Substitutions in a nanobody against a Virgibacillus glutaredoxin domain

The site on this glutaredoxin domain-containing protein from Virgibacillus sp. SK37 poses a mixed chemical problem. A helix presents a methionine among acidic and basic side chains, while a neighbouring loop and strand offer nonpolar patches and exposed backbone. A binder has to cover the nonpolar surface without leaving buried polar groups unpaired. All structures and binding outcomes here are computed predictions, and none comes from an assay.

Target sequence: MLIYISEDNKDCKKLMKQMDEWKVPYEVRNVTENSKYKNELQEKGVYGTPATYIGKEPNAILGFQKEKIRSSLGLADTNLNHSKTYSSQ

Starting nanobody (VHH, 123 residues): QVQLQESGGGLVQAGGSLRLSCAASERLSRSSTVGWFRQAPGREREFLAQILLIGDLTYYAESVKDRTTISRDNAKNTVYLEMNNLNADDTGIYFCAAAIGRSSVREEFYDYWGQGTQVTVSS

Co-folded model of the target and the binder:
């Protein structure tokens, strides 16, 4: 799971906090810290953050779309966001 | 190559507190996570807490979250672990670790590890 983020973006913080609570490992590319990452997104036609890439899926999930991310990770719905996260990676 | 050094271990009284420091040999990317783990004798190493340096986003293991705080001092390249109300089960070797450009509670995702510092809780 790869997340492009901007610093001081409320939705980026919400998304990262939720992935931590789900115990989902992720890579972070900070477009504020390194303009290379901003250029990577723009080359893909993406102009906003957070932008989330899961597995080999070529299209990003834009913004904090909690349910779409949950479904793409194969996580169980409601009340199952603790110990099962590692097995789905 | 990042080197991590823990300090602040030693003997503490039951009911007391610990404050551990993890100093990095160089500034870590803000996309990095610093985590604390511990290993009691004869047991597997367990996750305690992490801080993602972007926005100081913290996450704690459920078993310790009510009495544990992770924090950092960016100016000193140092991350701290505080734990209150210690008991004998808190005895073990405490490790800090860094995951460059990622976040995880799983130890296999951490790239660099300190040598560990012994914490012993006396009754």
């Amino acid at each position: 799971m790869l997340i492009y983020i901007s610093e001081d973006n409320k939705d980026c913080k919400k998304l990262m906090k939720q992935m931590d609570e789900w115990k989902v490992p992720y890579e972070v590319r900070n477009v504020t810290e390194n303009s290379k990452y901003k250029n990577e997104l723009q080359e893909k036609g993406v102009y906003g953050t957070p932008a989330t890439y899961i597995g080999k899926e070529p299209n990003a999930i834009l913004g904090f779309q909690k349910e779409k991310i949950r479904s793409s990770l194969g996580l169980a719905d409601t009340n199952l966001n603790h110990s099962k996260t590692y097995s789905s990676q | 190559q990042v080197q991590l050094q823990e300090s602040g271990g030693g003997l503490v009284q039951a009911g007391g507190s610990l404050r551990l420091s993890c100093a990095a040999s160089e500034r870590l990317s803000r996309s990095s996570t610093v985590g604390w783990f511990r290993q009691a004798p004869g047991r597997e190493r367990e996750f305690l807490a992490q801080i993602l340096l972007i926005g100081d986003l913290t996450y704690y293991a459920e078993s310790v979250k009510d009495r544990t705080t992770i924090s950092r001092d960016n100016a000193k390249n140092t991350v701290y672990l505080e734990m209150n109300n210690l008991n004998a089960d808190d005895t073990g070797i405490y490790f800090c670790a860094a995951a460059i450009g990622r976040s995880s509670v799983r130890e296999e995702f951490y790239d660099y590890w300190g040598q560990g510092t012994q914490v012993t809780v006396s009754s």

Residues are numbered sequentially along each chain, without an antibody numbering scheme. Each trial makes one substitution in the binder and is compared with the parent sequence, the best design up to that point.

Trial 1. On this prediction, Tyr59 to Glu in CDR2 would make binding no different. The tyrosine lies against Asp20 and Glu21 of the target helix. Glutamate still touches Asp20, gives up Glu21 and forms salt bridges with the target's Lys17 and Lys23. The new charge pairing may only offset the lost ring packing. Tyr59 stays.

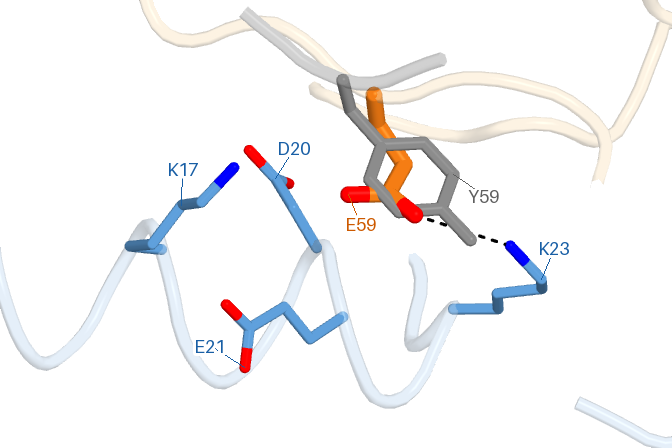
Tyr59 to Glu beside target Lys17, Asp20, Glu21 and Lys23, with the old side chain gray, the new one orange and target residues blue. The close-ups each come from a single predicted structure, whose polar contacts are dashed; a bond that most other predictions lack is treated as absent in the text.

Trial 2. When Tyr59 to Trp is introduced into the parent sequence, predicted binding is weakened. Tryptophan meets the same target residues, Asp20 and Glu21, so the contacts do not explain the loss. The larger ring system may fit this charged surface less comfortably. The substitution is dropped.

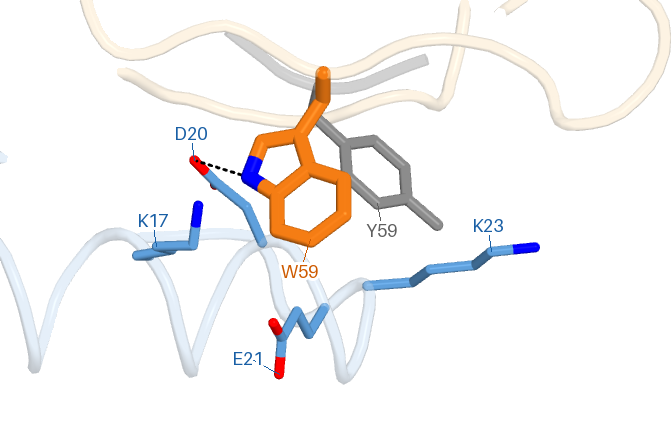
Tyr59 to Trp near target Lys17, Asp20, Glu21 and Lys23.

Trial 3. Annotation for the binder: Ser31 to Thr in CDR1 makes it bind the target better, as modelled. Both residues rest on Val28 of the target strand, and threonine's extra methyl plausibly suits that nonpolar neighbour. Binder Ile54 also gains contact with target Glu7. The gain comes although binder Ser29 and the Arg30 backbone lose their hydrogen bonds to target Glu33, and Arg30 no longer packs against Glu7. Thr31 joins the parent sequence.

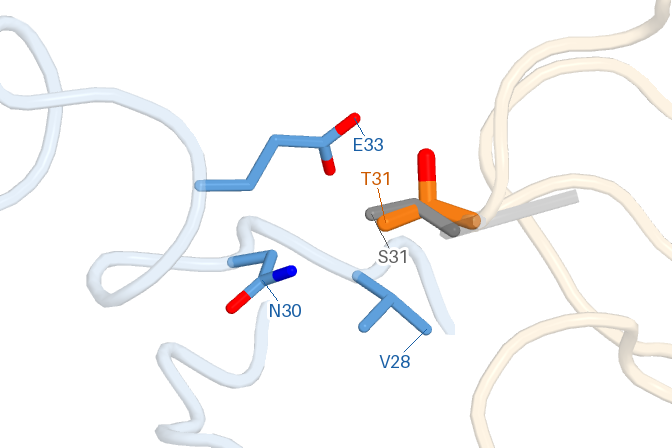
Ser31 to Thr with target Val28, Asn30 and Glu33.

Trial 4. After Arg102 to Ser in CDR3, the binder is expected to bind far more loosely. Arginine lies along target Glu27, where a long, positively charged side chain is a natural match. With serine, no reliable bound arrangement emerges, perhaps because it has neither the reach nor the charge. Arg102 is retained.

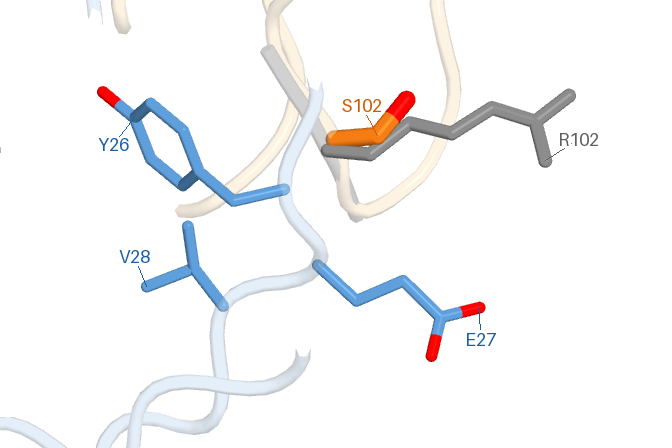
Arg102 to Ser, laid onto the parent's pose, with target Tyr26, Glu27 and Val28.

Trial 5. On this prediction, Leu52 to Pro in CDR2 would make binding much weaker. Leucine makes a hydrophobic contact with Met16 on the target helix, whereas the proline variant cannot be placed with confidence. Proline has less reach and restricts the backbone, so it may both uncover the methionine and distort the loop. Leu52 stays.

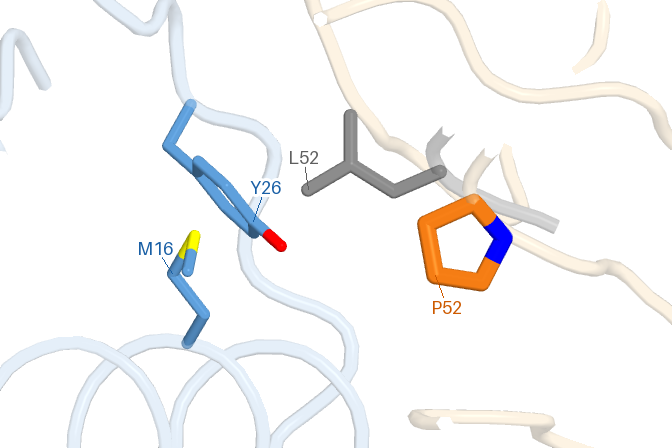
Leu52 to Pro near target Met16 and Tyr26.

Trial 6. When Tyr59 to Trp is introduced again, now into the parent sequence carrying Thr31, computed binding is greatly weakened. Tyrosine still sits against target Asp20 and Glu21, but this time the tryptophan variant has no dependable pose. The direction agrees with trial 2, though the contacts do not show why the penalty is larger. Tyr59 is kept.

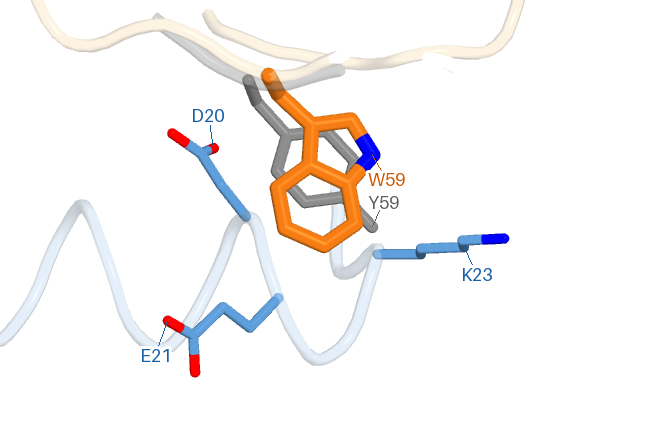
Tyr59 to Trp beside target Asp20, Glu21 and Lys23.

Trial 7. Annotation for the binder: Ser103 to Leu in CDR3 makes it bind the target far worse in the model. Serine hydrogen-bonds to target Asp20, nestles against Tyr26 and pairs its backbone with that of Tyr26. The leucine variant yields no convincing complex. Leucine has no hydroxyl to offer the aspartate and is probably too bulky for this spot. It is discarded.

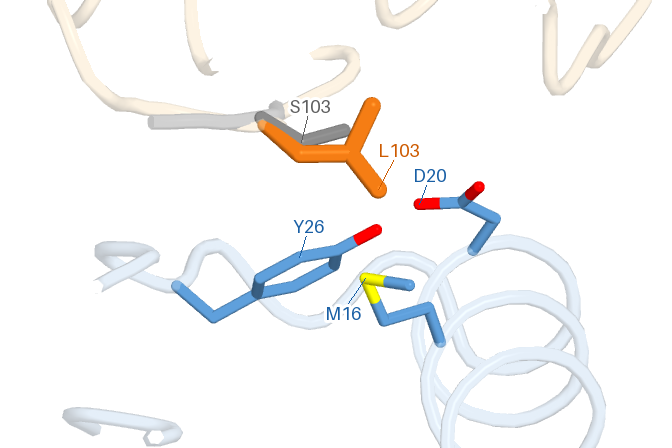
Ser103 to Leu, laid onto the parent's pose, with target Met16, Asp20 and Tyr26.

Trial 8. After Thr31 to Ala, the binder is predicted to bind more loosely. Alanine still touches target Val28. The hydrogen bonds from binder Ser29 and the Arg30 backbone to target Glu33 return, while binder Gln50 loses its bond to target Asp20. Since both serine and alanine trail threonine, the fuller, branched side chain seems to matter more than those bonds to Glu33. Thr31 remains.

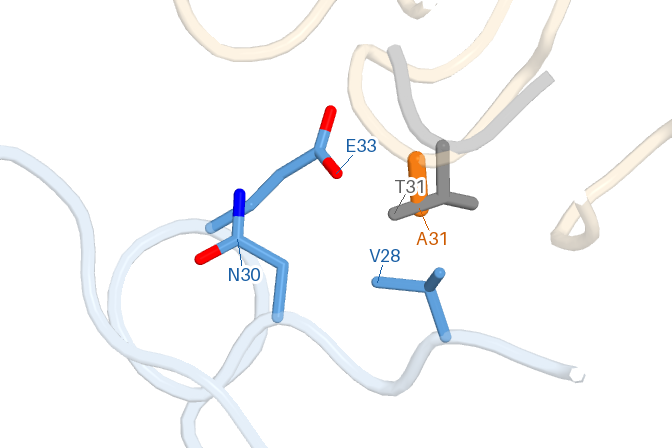
Thr31 to Ala with target Val28, Asn30 and Glu33.

Trial 9. On this prediction, Leu52 to Asp would make binding much weaker. The parent's leucine covers target Met16, and the aspartate variant finds no settled position on the target. Burying a carboxylate against methionine, near the acidic Asp20, should be costly. Together with the proline result, this suggests a need for a nonpolar side chain of sufficient length. Leu52 is retained.

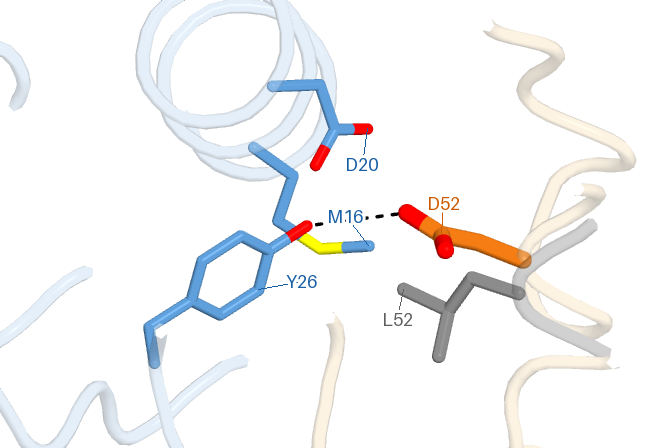
Leu52 to Asp near target Met16, Asp20 and Tyr26.

Trial 10. When Ser103 to Thr is introduced into the parent sequence, predicted binding is greatly weakened. Threonine keeps the backbone bond and packing with target Tyr26, but loses the hydrogen bond to Asp20 despite having a hydroxyl. The backbone bond between binder Gly101 and target Val28 also goes, as does the contact of binder Ile54 with target Glu7. As with leucine, crowding is a plausible cause, and here one methyl appears enough to displace the loop. Ser103 stays.

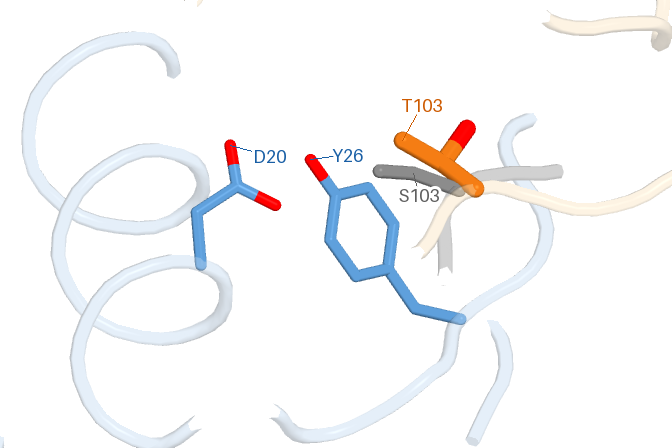
Ser103 to Thr with target Asp20 and Tyr26.

Trial 11. Annotation for the binder: Tyr59 to Lys makes it bind the target far worse, by prediction. Lysine might seem a good partner for target Asp20 and Glu21, which the tyrosine touches, yet no credible pose results. The target's Lys17 and Lys23 are also within reach of this position and may repel it, which would fit the tolerance of glutamate in trial 1. Tyr59 remains.

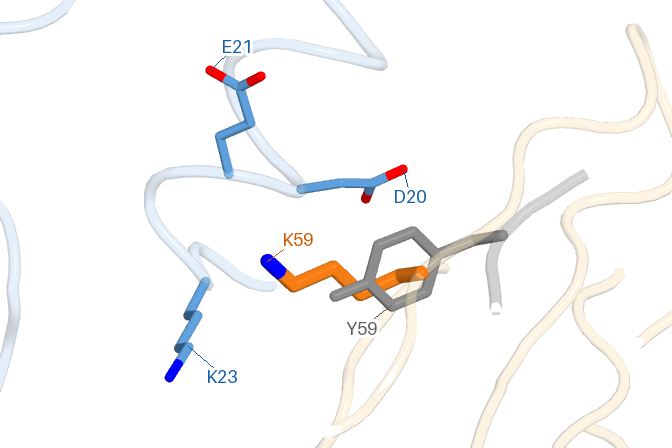
Tyr59 to Lys beside target Asp20, Glu21 and Lys23.

Trial 12. After Ser104 to Thr in CDR3, the binder is expected to bind more loosely. Either residue rests against Pro25 in the target loop, so the contacts leave the decline unexplained. Branching close to the backbone may strain this stretch of CDR3. The substitution is dropped.

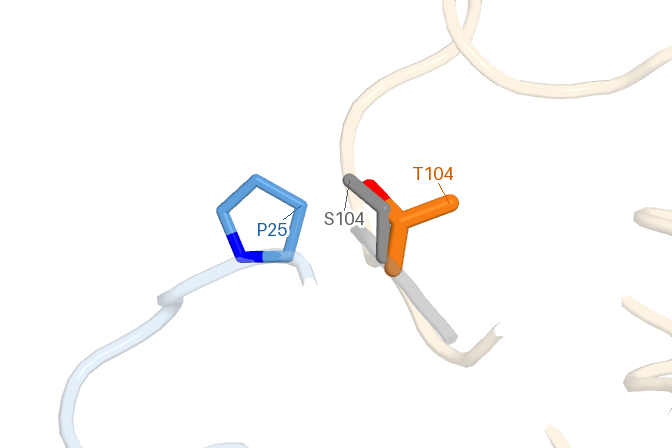
Ser104 to Thr beside target Pro25.

Trial 13. On this prediction, Gly101 to Asp in CDR3 would make binding stronger. The backbone hydrogen bond to target Val28 is present with both residues, and the carboxylate gains no target partner. Aspartate might steady the loop by being less flexible than glycine, but the contacts give no direct reason. Asp101 is carried forward.

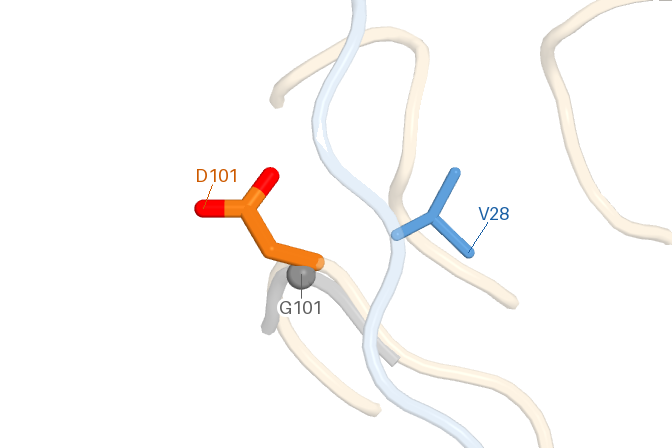
Gly101 to Asp beside target Val28.

Trial 14. When Gly55 to Phe is introduced into CDR2 of the parent sequence, modelled binding is improved. Glycine only grazes target Lys13, whereas phenylalanine lies against Glu7, Lys13 and Met16. The ring probably fills open space, covering the methionine and the aliphatic stems of the charged residues next to the existing Leu52 contact. Phe55 joins the parent sequence.

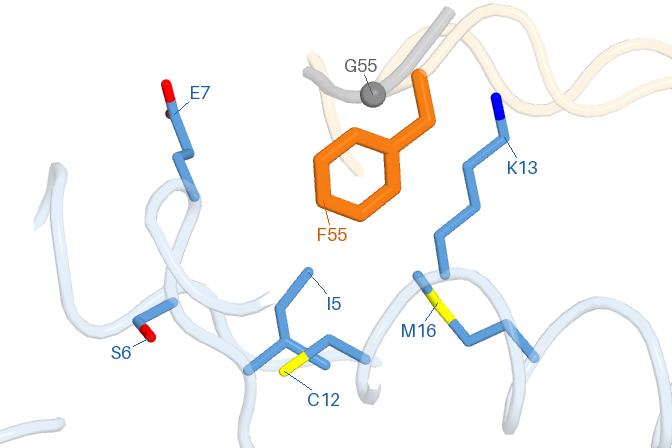
Gly55 to Phe among target Ile5, Ser6, Glu7, Cys12, Lys13 and Met16.

Trial 15. Annotation for the binder: Arg106 to Tyr in CDR3 makes it bind the target no differently, as computed. In this parent the arginine has no persistent target contact. Tyrosine reaches target Pro25, but binder Ser104 and Phe109 already lie against that proline, so further cover may add little. Arg106 stays.

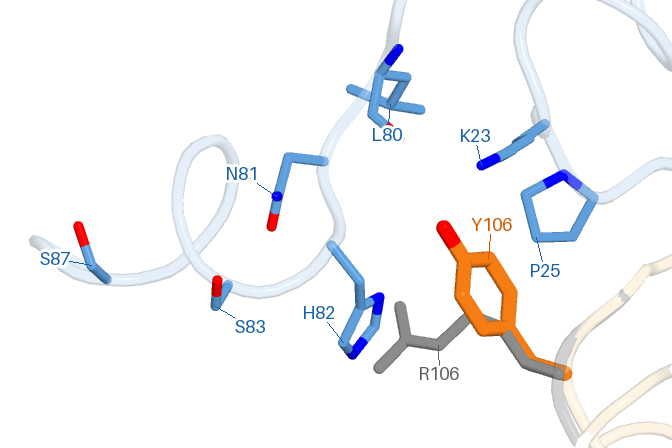
Arg106 to Tyr near target Lys23, Pro25 and residues of the C-terminal tail.

Trial 16. After Leu57 to Met in CDR2, the binder is predicted to bind as before. Both side chains lie across Lys13, Met16 and Lys17 of the target helix, and in the variant binder Arg106 also touches target Pro25. Either medium-sized nonpolar residue seems able to cover this patch. Leu57 is retained.

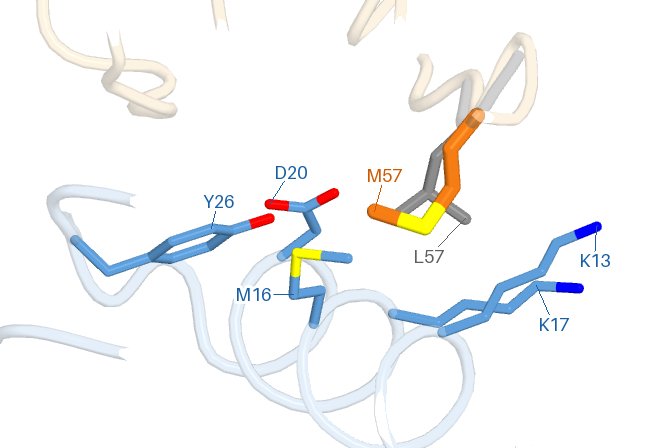
Leu57 to Met with target Lys13, Met16, Lys17, Asp20 and Tyr26.

Trial 17. On this prediction, Val105 to Thr in CDR3 would make binding no different. Valine packs against target Lys23, while the similarly shaped but more polar threonine only brushes it. Binder Arg106 again picks up target Pro25. The Lys23 contact may be minor, or the changes may cancel. Val105 stays.

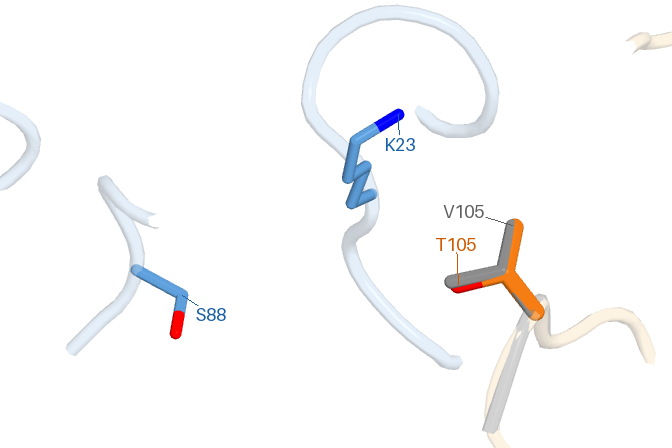
Val105 to Thr near target Lys23 and Ser88.

Trial 18. When Asp101 to Gly is introduced into the parent sequence, reversing trial 13, predicted binding is left essentially unchanged. The backbone bond to target Val28 persists, and binder Ile54 gains contact with target Asn30. With Phe55 present, aspartate shows no clear advantage, so its earlier benefit is either dependent on context or uncertain. Asp101 remains, as the reversal brings no gain.

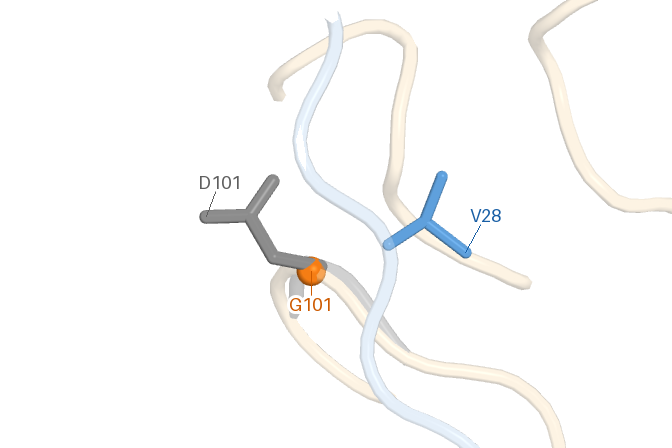
Asp101 to Gly beside target Val28.

The best design overall carries Ser31 to Thr, Gly55 to Phe and Gly101 to Asp. It is predicted to bind far better than the starting nanobody, with a confidently modelled interface.

Final sequence: QVQLQESGGGLVQAGGSLRLSCAASERLSRTSTVGWFRQAPGREREFLAQILLIFDLTYYAESVKDRTTISRDNAKNTVYLEMNNLNADDTGIYFCAAAIDRSSVREEFYDYWGQGTQVTVSS

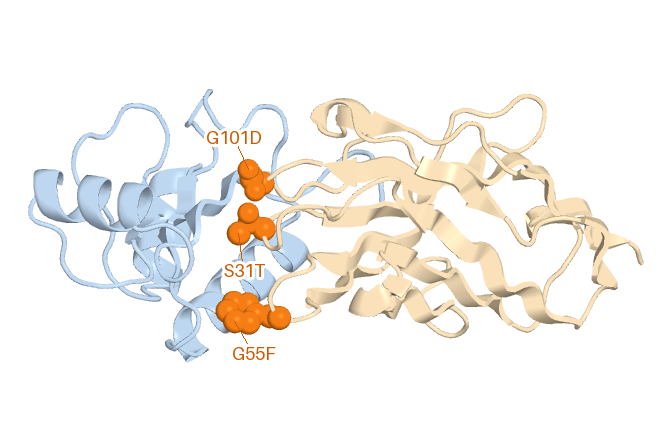
The final complex, with the target pale blue, the binder pale orange and the side chains that differ from the start as orange spheres.

For this target, the predictions favor nonpolar cover from CDR2 over Met16 and the neighbouring helix surface: leucine at binder position 52, phenylalanine at 55, and leucine or methionine at 57. They also favor a CDR3 that pairs its backbone with target Tyr26 and Val28. That stretch does best with arginine at 102 against target Glu27, a small serine at 103 bonding to Asp20, and serine at 104 beside Pro25. At position 101, both aspartate and glycine supply the backbone bond. In CDR1, threonine at 31 is the preferred partner for target Val28.

Binder position 59 faces mixed charges and accepts tyrosine or glutamate, while 105 and 106 tolerate the changes tried. The predictions argue against proline or aspartate at 52, tryptophan or lysine at 59, serine at 102, alanine at 31, and even an added methyl at 103 or 104.